# Mutating an antibody Fv against the LNX2 PDZ domain

The target was the PDZ domain of human Ligand of Numb protein X 2 (LNX2).

Target sequence: TIEIHRSNPYIQLGISIVGGNETPLINIVIQEVYRDGVIARDGRLLAGDQILQVNNYNISNVSHNYARAVLSQPCNTLHLTVLRER

Starting Fv, numbered sequentially along each chain: VH: EVQLVQSGAEVKKPGASVKVSCKASGYTFSMYSIHWVRQAPGQGLEWIGGISLLFGIIKYRRKFQGRVTMTADTSTSTVYMELSSLRSEDTAVYYCTRQDNTPVSDSFAYWGQGTLVTVSS VL: DVQVTQSPSSLSASVGDRVTITCRSSQSVTDEYGLADLSWYLHKPGKAPQLLIYGASYRASGVPDRFSGSGSGTDFTLTISSLQPEDFATYYCLQSYSKPWTFGQGTKVEIK

Predicted complex (target, then binder):
């Protein structure tokens, strides 16, 4: 679990995502970590990492749009559960 | 850095075909969709279609269905758009662009420099 | 297909003016969770289009604060709070909610 803090809860995380249970890529995968974004400044997440949970919301085996809705919500402190495979 | 470099300008006669290339660099090519957009003289931007490299899905705008083919070569990180049965109204600048999938929306943040295709007798 | 109409088709304004451009879609382009698949682009002759706004209201990296977007459902607005000389261009909205993705017809902004 990774904890990320934003002083402005409306600042975007600075990532793009692909996947969802309607696609062959069932889980949500980070497509890019944009330079100068919150996630890039934290430094722990990489393209290819799977995001399984955001705060109290499970986003494993969910639709792409649901994952977008969860990841776009403003909040100051995010607890992310991430899976990195070889 | 992300770059999309397109092939050079083309002059074609009506009825011919044109194939425009778009070479990508600076990112993981297979993870993204590439779209093609054109602008004819005096006209607005027009979406032609797109190819999802990750899922192998291709969609074309209906008016181009049957005349357009989009393909990709992952070994060279290059996407191609071929337009056949050219008419004078196909004269336009053709752009490739990468789809970015942020949590708030999809958008076109990165564009090729454009390729002028001129169709004249 | 979702049709997208911009208003006005063209306008003339002076440096420093506030400029407002509207975009109306024939169907809602806002998903079931309230996220709008609507973006705005600036296009100058001889250059590739430039993303200004995505998700109806989020500025793309490097885009000046004078550009802002708002709206939801079928009605969207791009505002330039104080027009600058480099803002002469044609502006397009794009719906990316359903394929075929469709651009508005464009709004040409000219200096008086």
């Amino acid at each position: 679990t990774i904890e990320i803090h934003r002083s402005n809860p409306y600042i975007q995380l600075g990532i793009s995502i692909v996947g969802g249970n309607e696609t062959p890529l069932i889980n949500i995968v980070i497509q890019e970590v944009y330079r100068d974004g919150v996630i890039a400044r934290d430094g722990r997440l990489l393209a290819g990492d799977q995001i399984l949970q955001v705060n109290n919301y499970n986003i494993s085996n969910v639709s792409h749009n649901y994952a977008r809705a969860v990841l776009s919500q403003p909040c100051n402190t995010l607890h992310l559960t991430v899976l990195r495979e070889r | 850095e992300v770059q999309l470099v397109q092939s050079g300008a083309e002059v074609k006669k009506p009825g011919a075909s044109v194939k425009v290339s778009c070479k990508a660099s600076g990112y993981t090519f297979s993870m993204y969709s590439i779209h093609w957009v054109r602008q004819a003289p005096g006209q607005g931007l027009e979406w032609i279609g797109g190819i999802s490299l990750l899922f192998g899905i291709i969609k074309y705008r209906r008016k181009f269905q049957g005349r357009v083919t989009m393909t990709a070569d992952t070994s060279t990180s290059t996407v191609y758009m071929e337009l056949s049965s050219l008419r004078s109204e196909d004269t336009a600048v053709y752009y490739c662009t990468r789809q970015d999938n942020t949590p708030v929306s999809d958008s076109f943040a990165y564009w090729g420099q454009g390729t002028l295709v001129t169709v004249s007798s | 297909d979702v049709q997208v109409t911009q208003s006005p088709s063209s306008l003339s304004a002076s440096v420093g003016d506030r400029v407002t451009i509207t975009c109306r879609s024939s169907q809602s382009v806002t998903d079931e969770y309230g996220l709008a698949d609507l973006s705005w682009y600036l296009h100058k002759p001889g250059k590739a289009p430039q993303l200004l706004i995505y998700g109806a209201s989020y500025r793309a990296s490097g885009v000046p604060d004078r550009f802002s977007g708002s709206g939801s459902g079928t009605d969207f607005t791009l505002t330039i709070s104080s027009l600058q000389p480099e803002d002469f261009a044609t502006y397009y909205c794009l719906q990316s909610y359903s394929k075929p993705w469709t651009f508005g017809q464009g709004t040409k902004v000219e200096i008086k």

All structures and binding effects here, however plausible, were computed rather than measured.

## Step 1: Heavy-chain N101E

Heavy-chain N101E, in CDR-H3, left predicted affinity about the same and was not kept. Glutamate preserved the backbone pairing with target strand residue Ile17 but lost asparagine's hydrogen bond to target Gln31, suggesting that this side-chain bond was dispensable.

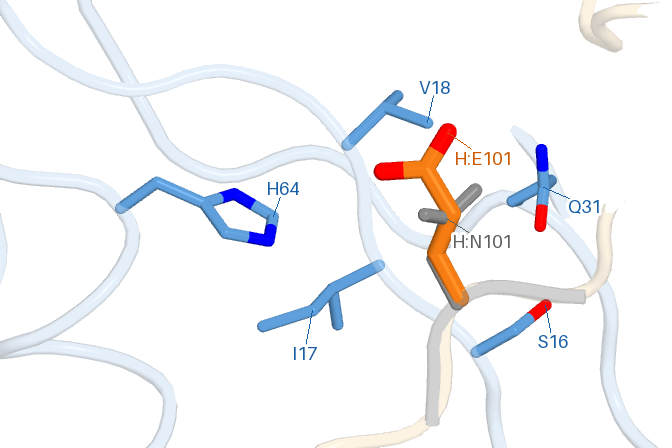
Heavy-chain N101E, with the old side chain gray, the new one orange, and target residues including Ile17 and Gln31 blue. These views use one predicted model apiece and draw its polar contacts as dashes; a bond that most other predictions lack is treated as absent in the text.

## Step 2: Heavy-chain N101T/T102Q, light-chain Y58L

Combining heavy-chain N101T/T102Q with light-chain Y58L made binding far less likely, by the model. Heavy-chain Asn101 had paired with the target strand, its neighbor Thr102 had only grazed the surface, and light-chain Tyr58 had rested against target Gln12. The mutant could not be placed reliably, leaving the cause unresolved.

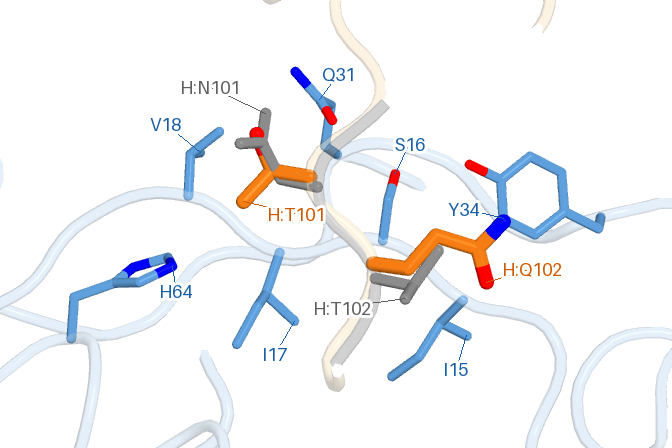
Heavy-chain N101T/T102Q near target Ile17, Gln31 and Tyr34.

## Step 3: Light-chain Y33V

With light-chain Y33V alone, predicted affinity decreased sharply. This CDR-L1 tyrosine had lain across target helix residues Asn65, Tyr66 and Ala69. No dependable complex emerged with valine, which was probably too short to cover that surface.

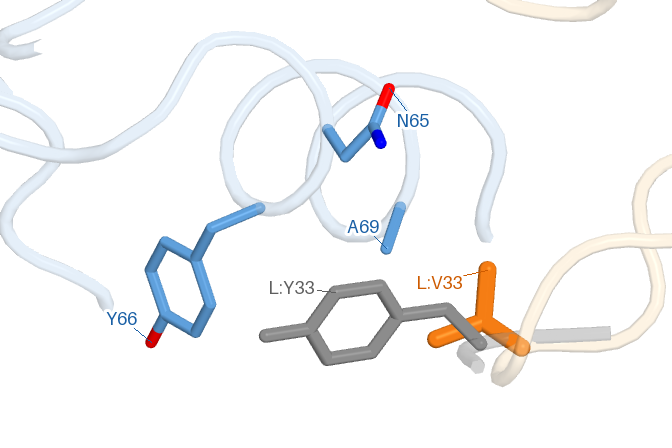
Light-chain Y33V beside target Asn65, Tyr66 and Ala69.

## Step 4: Heavy-chain P103E, light-chain E32S/Y33L

Heavy-chain P103E with light-chain E32S/Y33L was much less likely to bind, by the model, and had no clear binding mode. Heavy-chain Pro103 had nestled against target Ile15, Leu71 and Ser72, a largely nonpolar site that might disfavor a carboxylate. Light-chain Glu32 had hardly engaged the target, but losing the neighboring tyrosine ring offered another explanation.

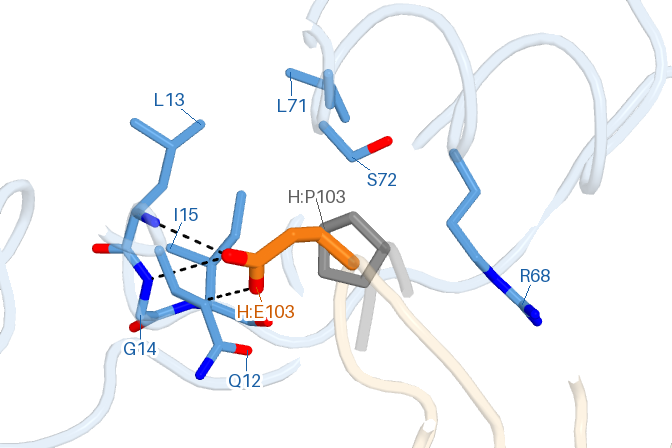
Heavy-chain P103E among target Ile15, Leu71 and Ser72.

## Step 5: Heavy-chain Y32Q/F55N/N101V

A large decrease in predicted affinity followed heavy-chain Y32Q/F55N/N101V. Heavy-chain Tyr32 had bonded to target Gln31 and Glu32, while heavy-chain Phe55 had covered the target loop of Thr23, Pro24 and Leu25. Both rings and the strand-pairing asparagine changed together, and no trustworthy structure showed which mattered.

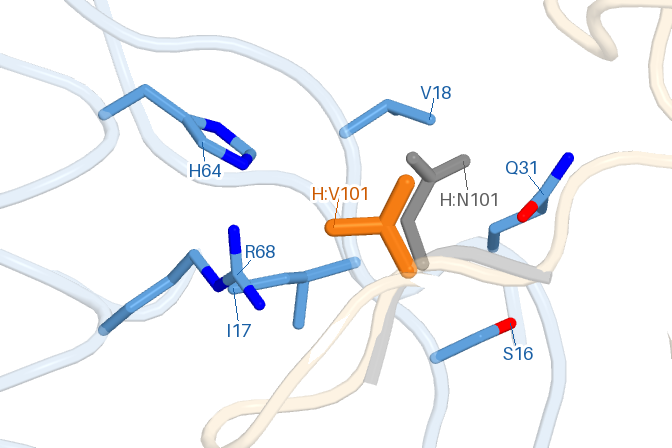
Heavy-chain N101V near target Ser16, Ile17 and Gln31.

## Step 6: Heavy-chain Y32H

Heavy-chain Y32H, in CDR-H1, increased predicted affinity and replaced the starting Fv as the best design so far. Tyrosine had bonded to the backbone of target Gln31; histidine reached its side chain and retained a bond to target Glu32. The smaller polar ring may have allowed a snugger fit, since heavy-chain Asp100 and Asn101 gained packing against target Tyr34 and Gln31, respectively.

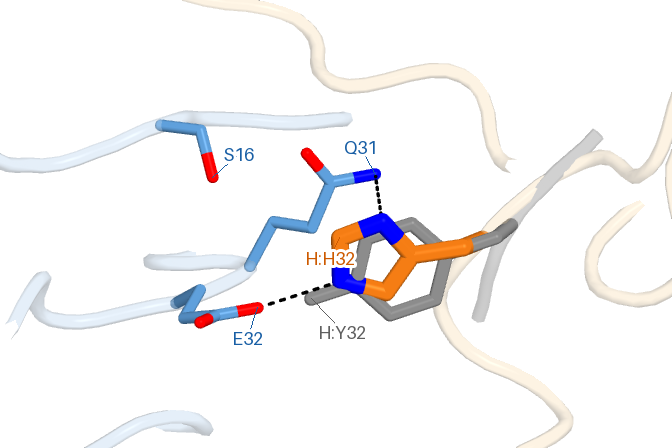
Heavy-chain Y32H beside target Gln31 and Glu32.

## Step 7: Heavy-chain S105G/D106Y/S107N

Adding heavy-chain S105G/D106Y/S107N made binding more likely, by the model, and all three mutations were carried forward. Where aspartate had merely brushed target Arg68, tyrosine lay against it and hydrogen-bonded to target His64. Heavy-chain Pro103 also engaged that arginine, although light-chain Asp31 lost its salt bridge to it. The glycine and asparagine made little or no contact but could have reshaped CDR-H3, so the credit belonged to the set.

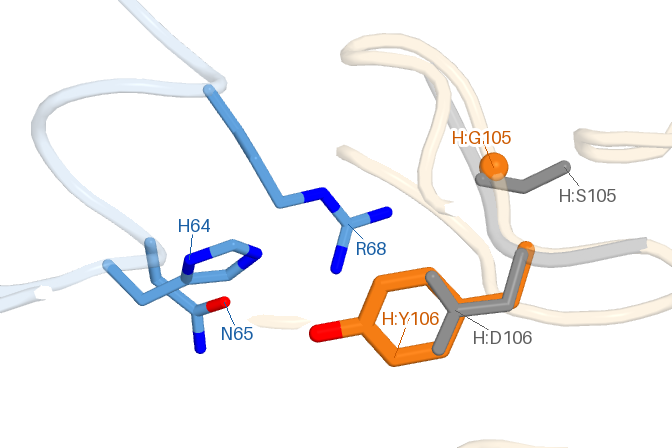
Heavy-chain S105G/D106Y beside target His64, Asn65 and Arg68.

## Step 8: Heavy-chain N101G/P103Q, light-chain Y54S

Heavy-chain N101G/P103Q with light-chain Y54S decreased predicted affinity. Glycine kept the strand pairing, and glutamine bonded to the backbones of target Leu13 and Leu71. Those bonds apparently did not repay the losses, which included proline's packing on the target helix and the bond from light-chain framework Tyr54 to target Gln12.

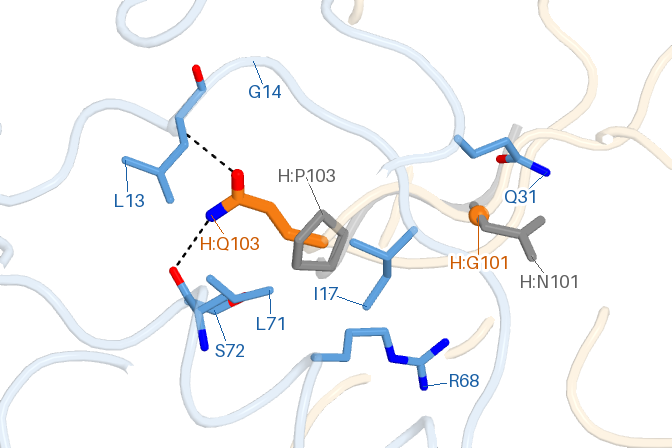
Heavy-chain N101G/P103Q with target Leu13, Ile17, Arg68 and Leu71.

## Step 9: Heavy-chain F55Y

With heavy-chain F55Y, in CDR-H2, predicted affinity increased slightly, giving a new best design so far. The ring still covered target Thr23, Pro24 and Leu25, and its hydroxyl reached the backbone of target Gly19. Adding a hydrogen bond without sacrificing packing plausibly explained the small gain.

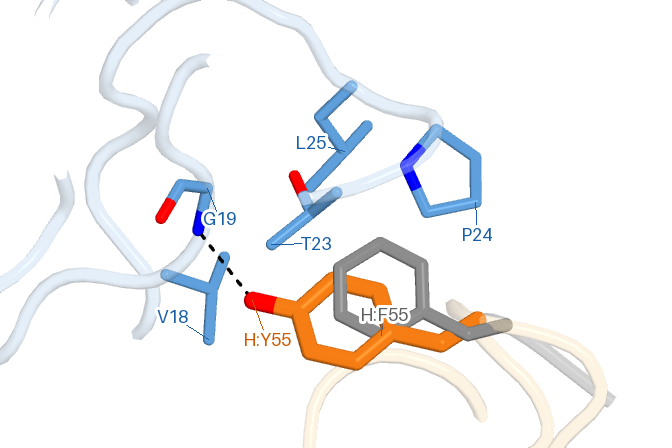
Heavy-chain F55Y with target Gly19, Thr23, Pro24 and Leu25.

## Step 10: Heavy-chain N101Y

Heavy-chain N101Y made the Fv far less likely to bind, by the model. The pairing with target Ile17 survived and the ring met target Val18, but heavy-chain His32 lost its bond to target Gln31, and heavy-chain Pro103 its packing against target Arg68. The extra bulk may have unsettled these neighbors.

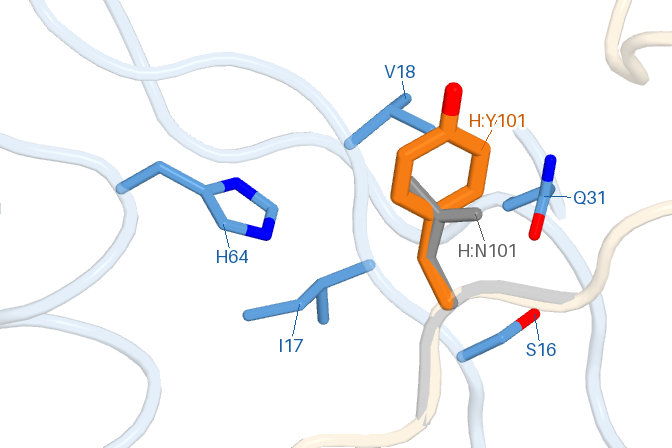
Heavy-chain N101Y near target Ile17, Val18 and Gln31.

## Step 11: Heavy-chain H32Y

The heavy-chain reversion H32Y decreased predicted affinity. Tyrosine again bonded to the backbone of target Gln31, and heavy-chain Met31 and Asn101 stopped packing against that residue. As in step 6, the smaller ring seemed to fit this site better.

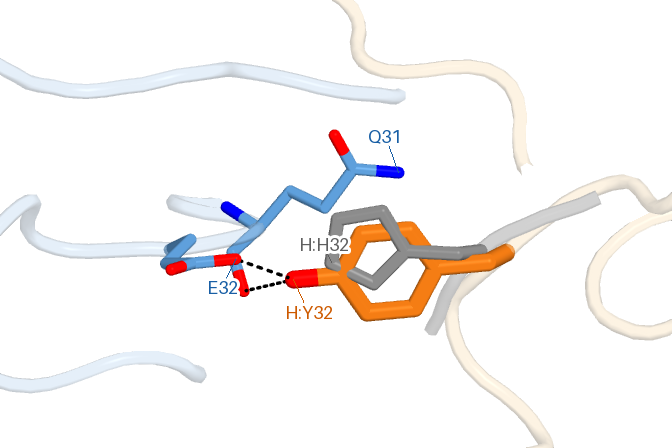
Heavy-chain H32Y beside target Gln31 and Glu32.

## Step 12: Heavy-chain H32Y/Y55F/D100N

For heavy-chain H32Y/Y55F/D100N, predicted affinity decreased steeply. Two favorable mutations were undone, and asparagine lost the hydrogen bond and packing that aspartate had made with target Tyr34. Removing a negative charge near target Glu32 might have eased repulsion, but any such benefit was outweighed.

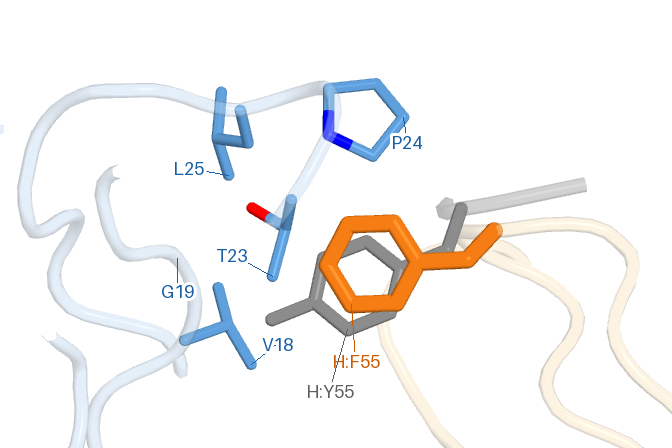
Heavy-chain Y55F with target Gly19, Pro24 and Leu25.

## Step 13: Heavy-chain M31K

Heavy-chain M31K, in CDR-H1, was less likely to bind, by the model. Like methionine, lysine lay against target Gln31 and bonded to it through its own backbone, so the local contacts did not explain the result. Farther away, heavy-chain Glu1 lost a salt bridge to target Arg35.

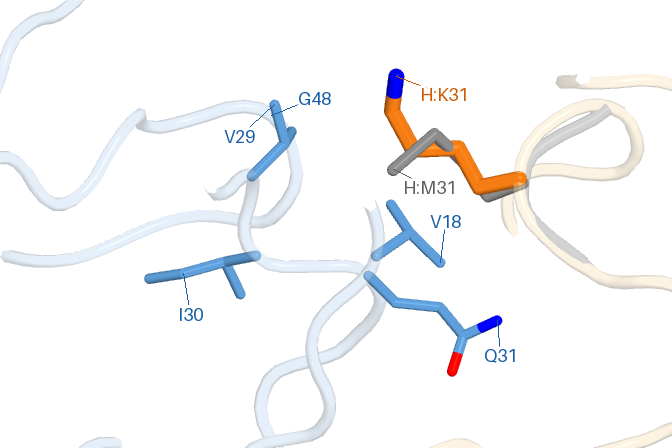
Heavy-chain M31K near target Val18, Val29 and Gln31.

## Step 14: Heavy-chain Y55L

Heavy-chain Y55L brought a slight decrease in predicted affinity. Leucine still touched target Leu25 but gave up target Thr23, Pro24 and the bond to Gly19. The remaining hydrophobic contact perhaps limited the cost.

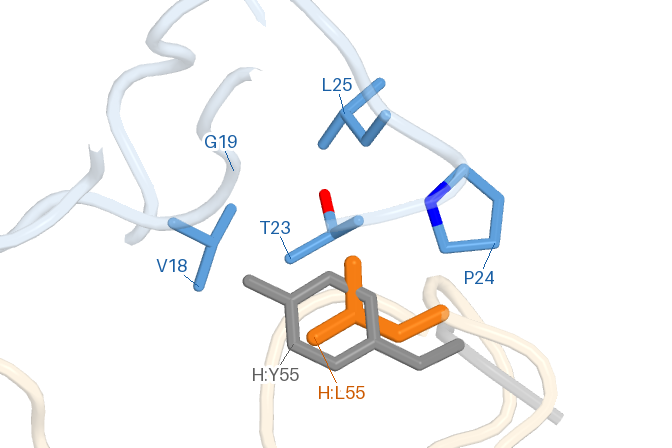
Heavy-chain Y55L with target Thr23, Pro24 and Leu25.

## Step 15: Heavy-chain Y55F/D100N/P103L

With heavy-chain Y55F/D100N/P103L, the model rated binding less likely. Leucine reached a hydrophobic cluster of target Leu13, Ile15, Ile17 and Leu71, but the hydrogen bonds to target Gly19, Tyr34 and Arg68 from the mutated positions disappeared. Whether leucine alone would have helped remained open.

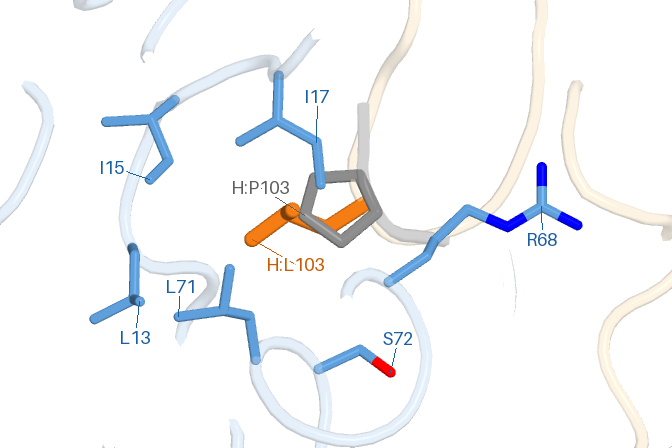
Heavy-chain P103L among target Leu13, Ile15, Ile17 and Leu71.

## Step 16: Heavy-chain D100M/P103D/V104H

Heavy-chain D100M/P103D/V104H greatly decreased predicted affinity. Methionine touched target Tyr34 without the former hydrogen bond, and histidine settled against target Gln12. Aspartate lost proline's hold on target Arg68 and Leu71, consistent with an acid being unwelcome there, though neither this step nor step 4 isolated that change.

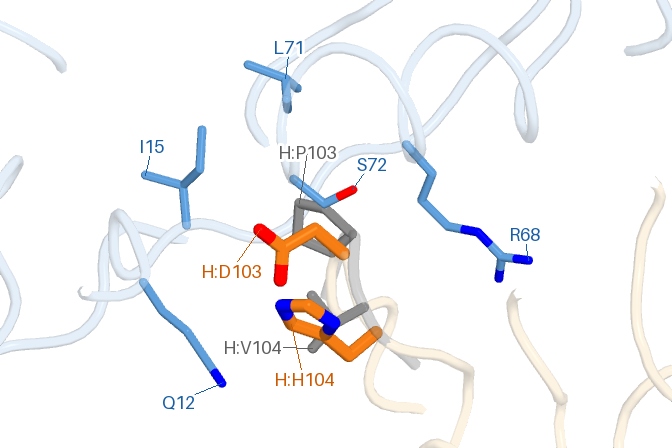
Heavy-chain P103D/V104H near target Gln12, Arg68 and Leu71.

## Step 17: Heavy-chain V104N

After heavy-chain V104N, predicted affinity was essentially unchanged, and valine stayed. Both side chains only skimmed target Gln12 and Ser72, which probably explained the tolerance. Target Arg68 lost its contacts with heavy-chain Pro103 but regained the salt bridge with light-chain Asp31.

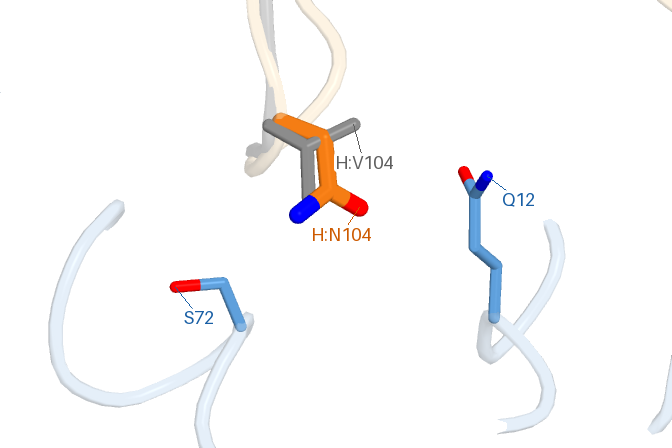
Heavy-chain V104N near target Gln12 and Ser72.

## Step 18: Heavy-chain Y55T/D100K/N101F

Heavy-chain Y55T/D100K/N101F left the Fv much less likely to bind, by the model, with no convincing placement on the target. The replaced residues had held the target's Pro24 loop, Tyr34 and Ile17, respectively. Lysine might have complemented target Glu32, but it arrived with a ring at heavy-chain position 101, where tyrosine had already proved costly.

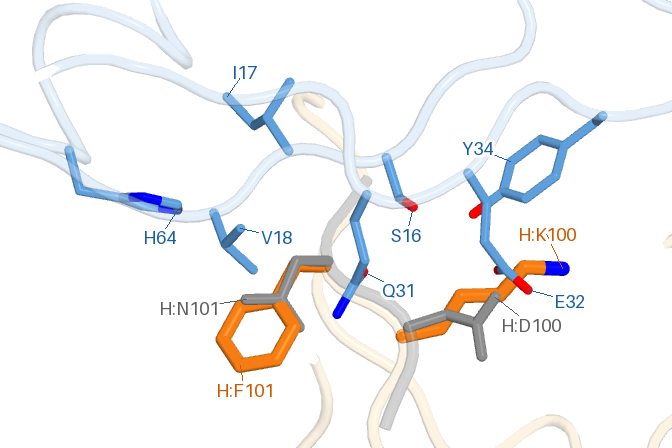
Heavy-chain D100K/N101F with target Ile17, Gln31, Glu32 and Tyr34.

## The design with heavy-chain Y32H/F55Y/S105G/D106Y/S107N

The best design overall came from step 9 and carried heavy-chain Y32H/F55Y/S105G/D106Y/S107N. By the model, it was far more likely to bind than the starting Fv, although its interface was predicted with only moderate confidence.

Final sequence: VH: EVQLVQSGAEVKKPGASVKVSCKASGYTFSMHSIHWVRQAPGQGLEWIGGISLLYGIIKYRRKFQGRVTMTADTSTSTVYMELSSLRSEDTAVYYCTRQDNTPVGYNFAYWGQGTLVTVSS VL: DVQVTQSPSSLSASVGDRVTITCRSSQSVTDEYGLADLSWYLHKPGKAPQLLIYGASYRASGVPDRFSGSGSGTDFTLTISSLQPEDFATYYCLQSYSKPWTFGQGTKVEIK

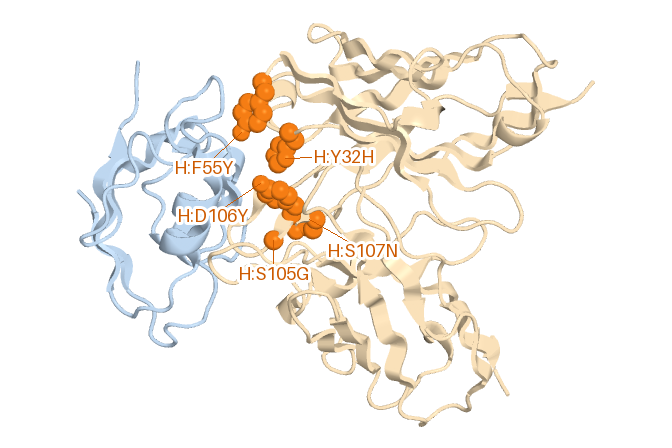
The final complex, with the target pale blue, the binder pale orange and the mutated side chains as orange spheres.

## What the predictions favored

Along the target's strands, the predictions favored histidine over tyrosine at heavy-chain position 32, facing target Gln31 and Glu32, and a modest polar residue at heavy-chain 101, whose backbone paired with target Ile17. Tyrosine suited heavy-chain 55, against the target's Pro24 loop, and light-chain 33, against the helix. It also suited heavy-chain 106, at least when flanked by glycine and asparagine.

The predictions argued against an aromatic ring at heavy-chain 101, lysine at heavy-chain 31 and a small aliphatic residue at light-chain 33. On weaker evidence, from combined mutations only, they favored keeping heavy-chain Asp100 for its bond to target Tyr34, and heavy-chain Pro103 rather than an acid beside target Leu71.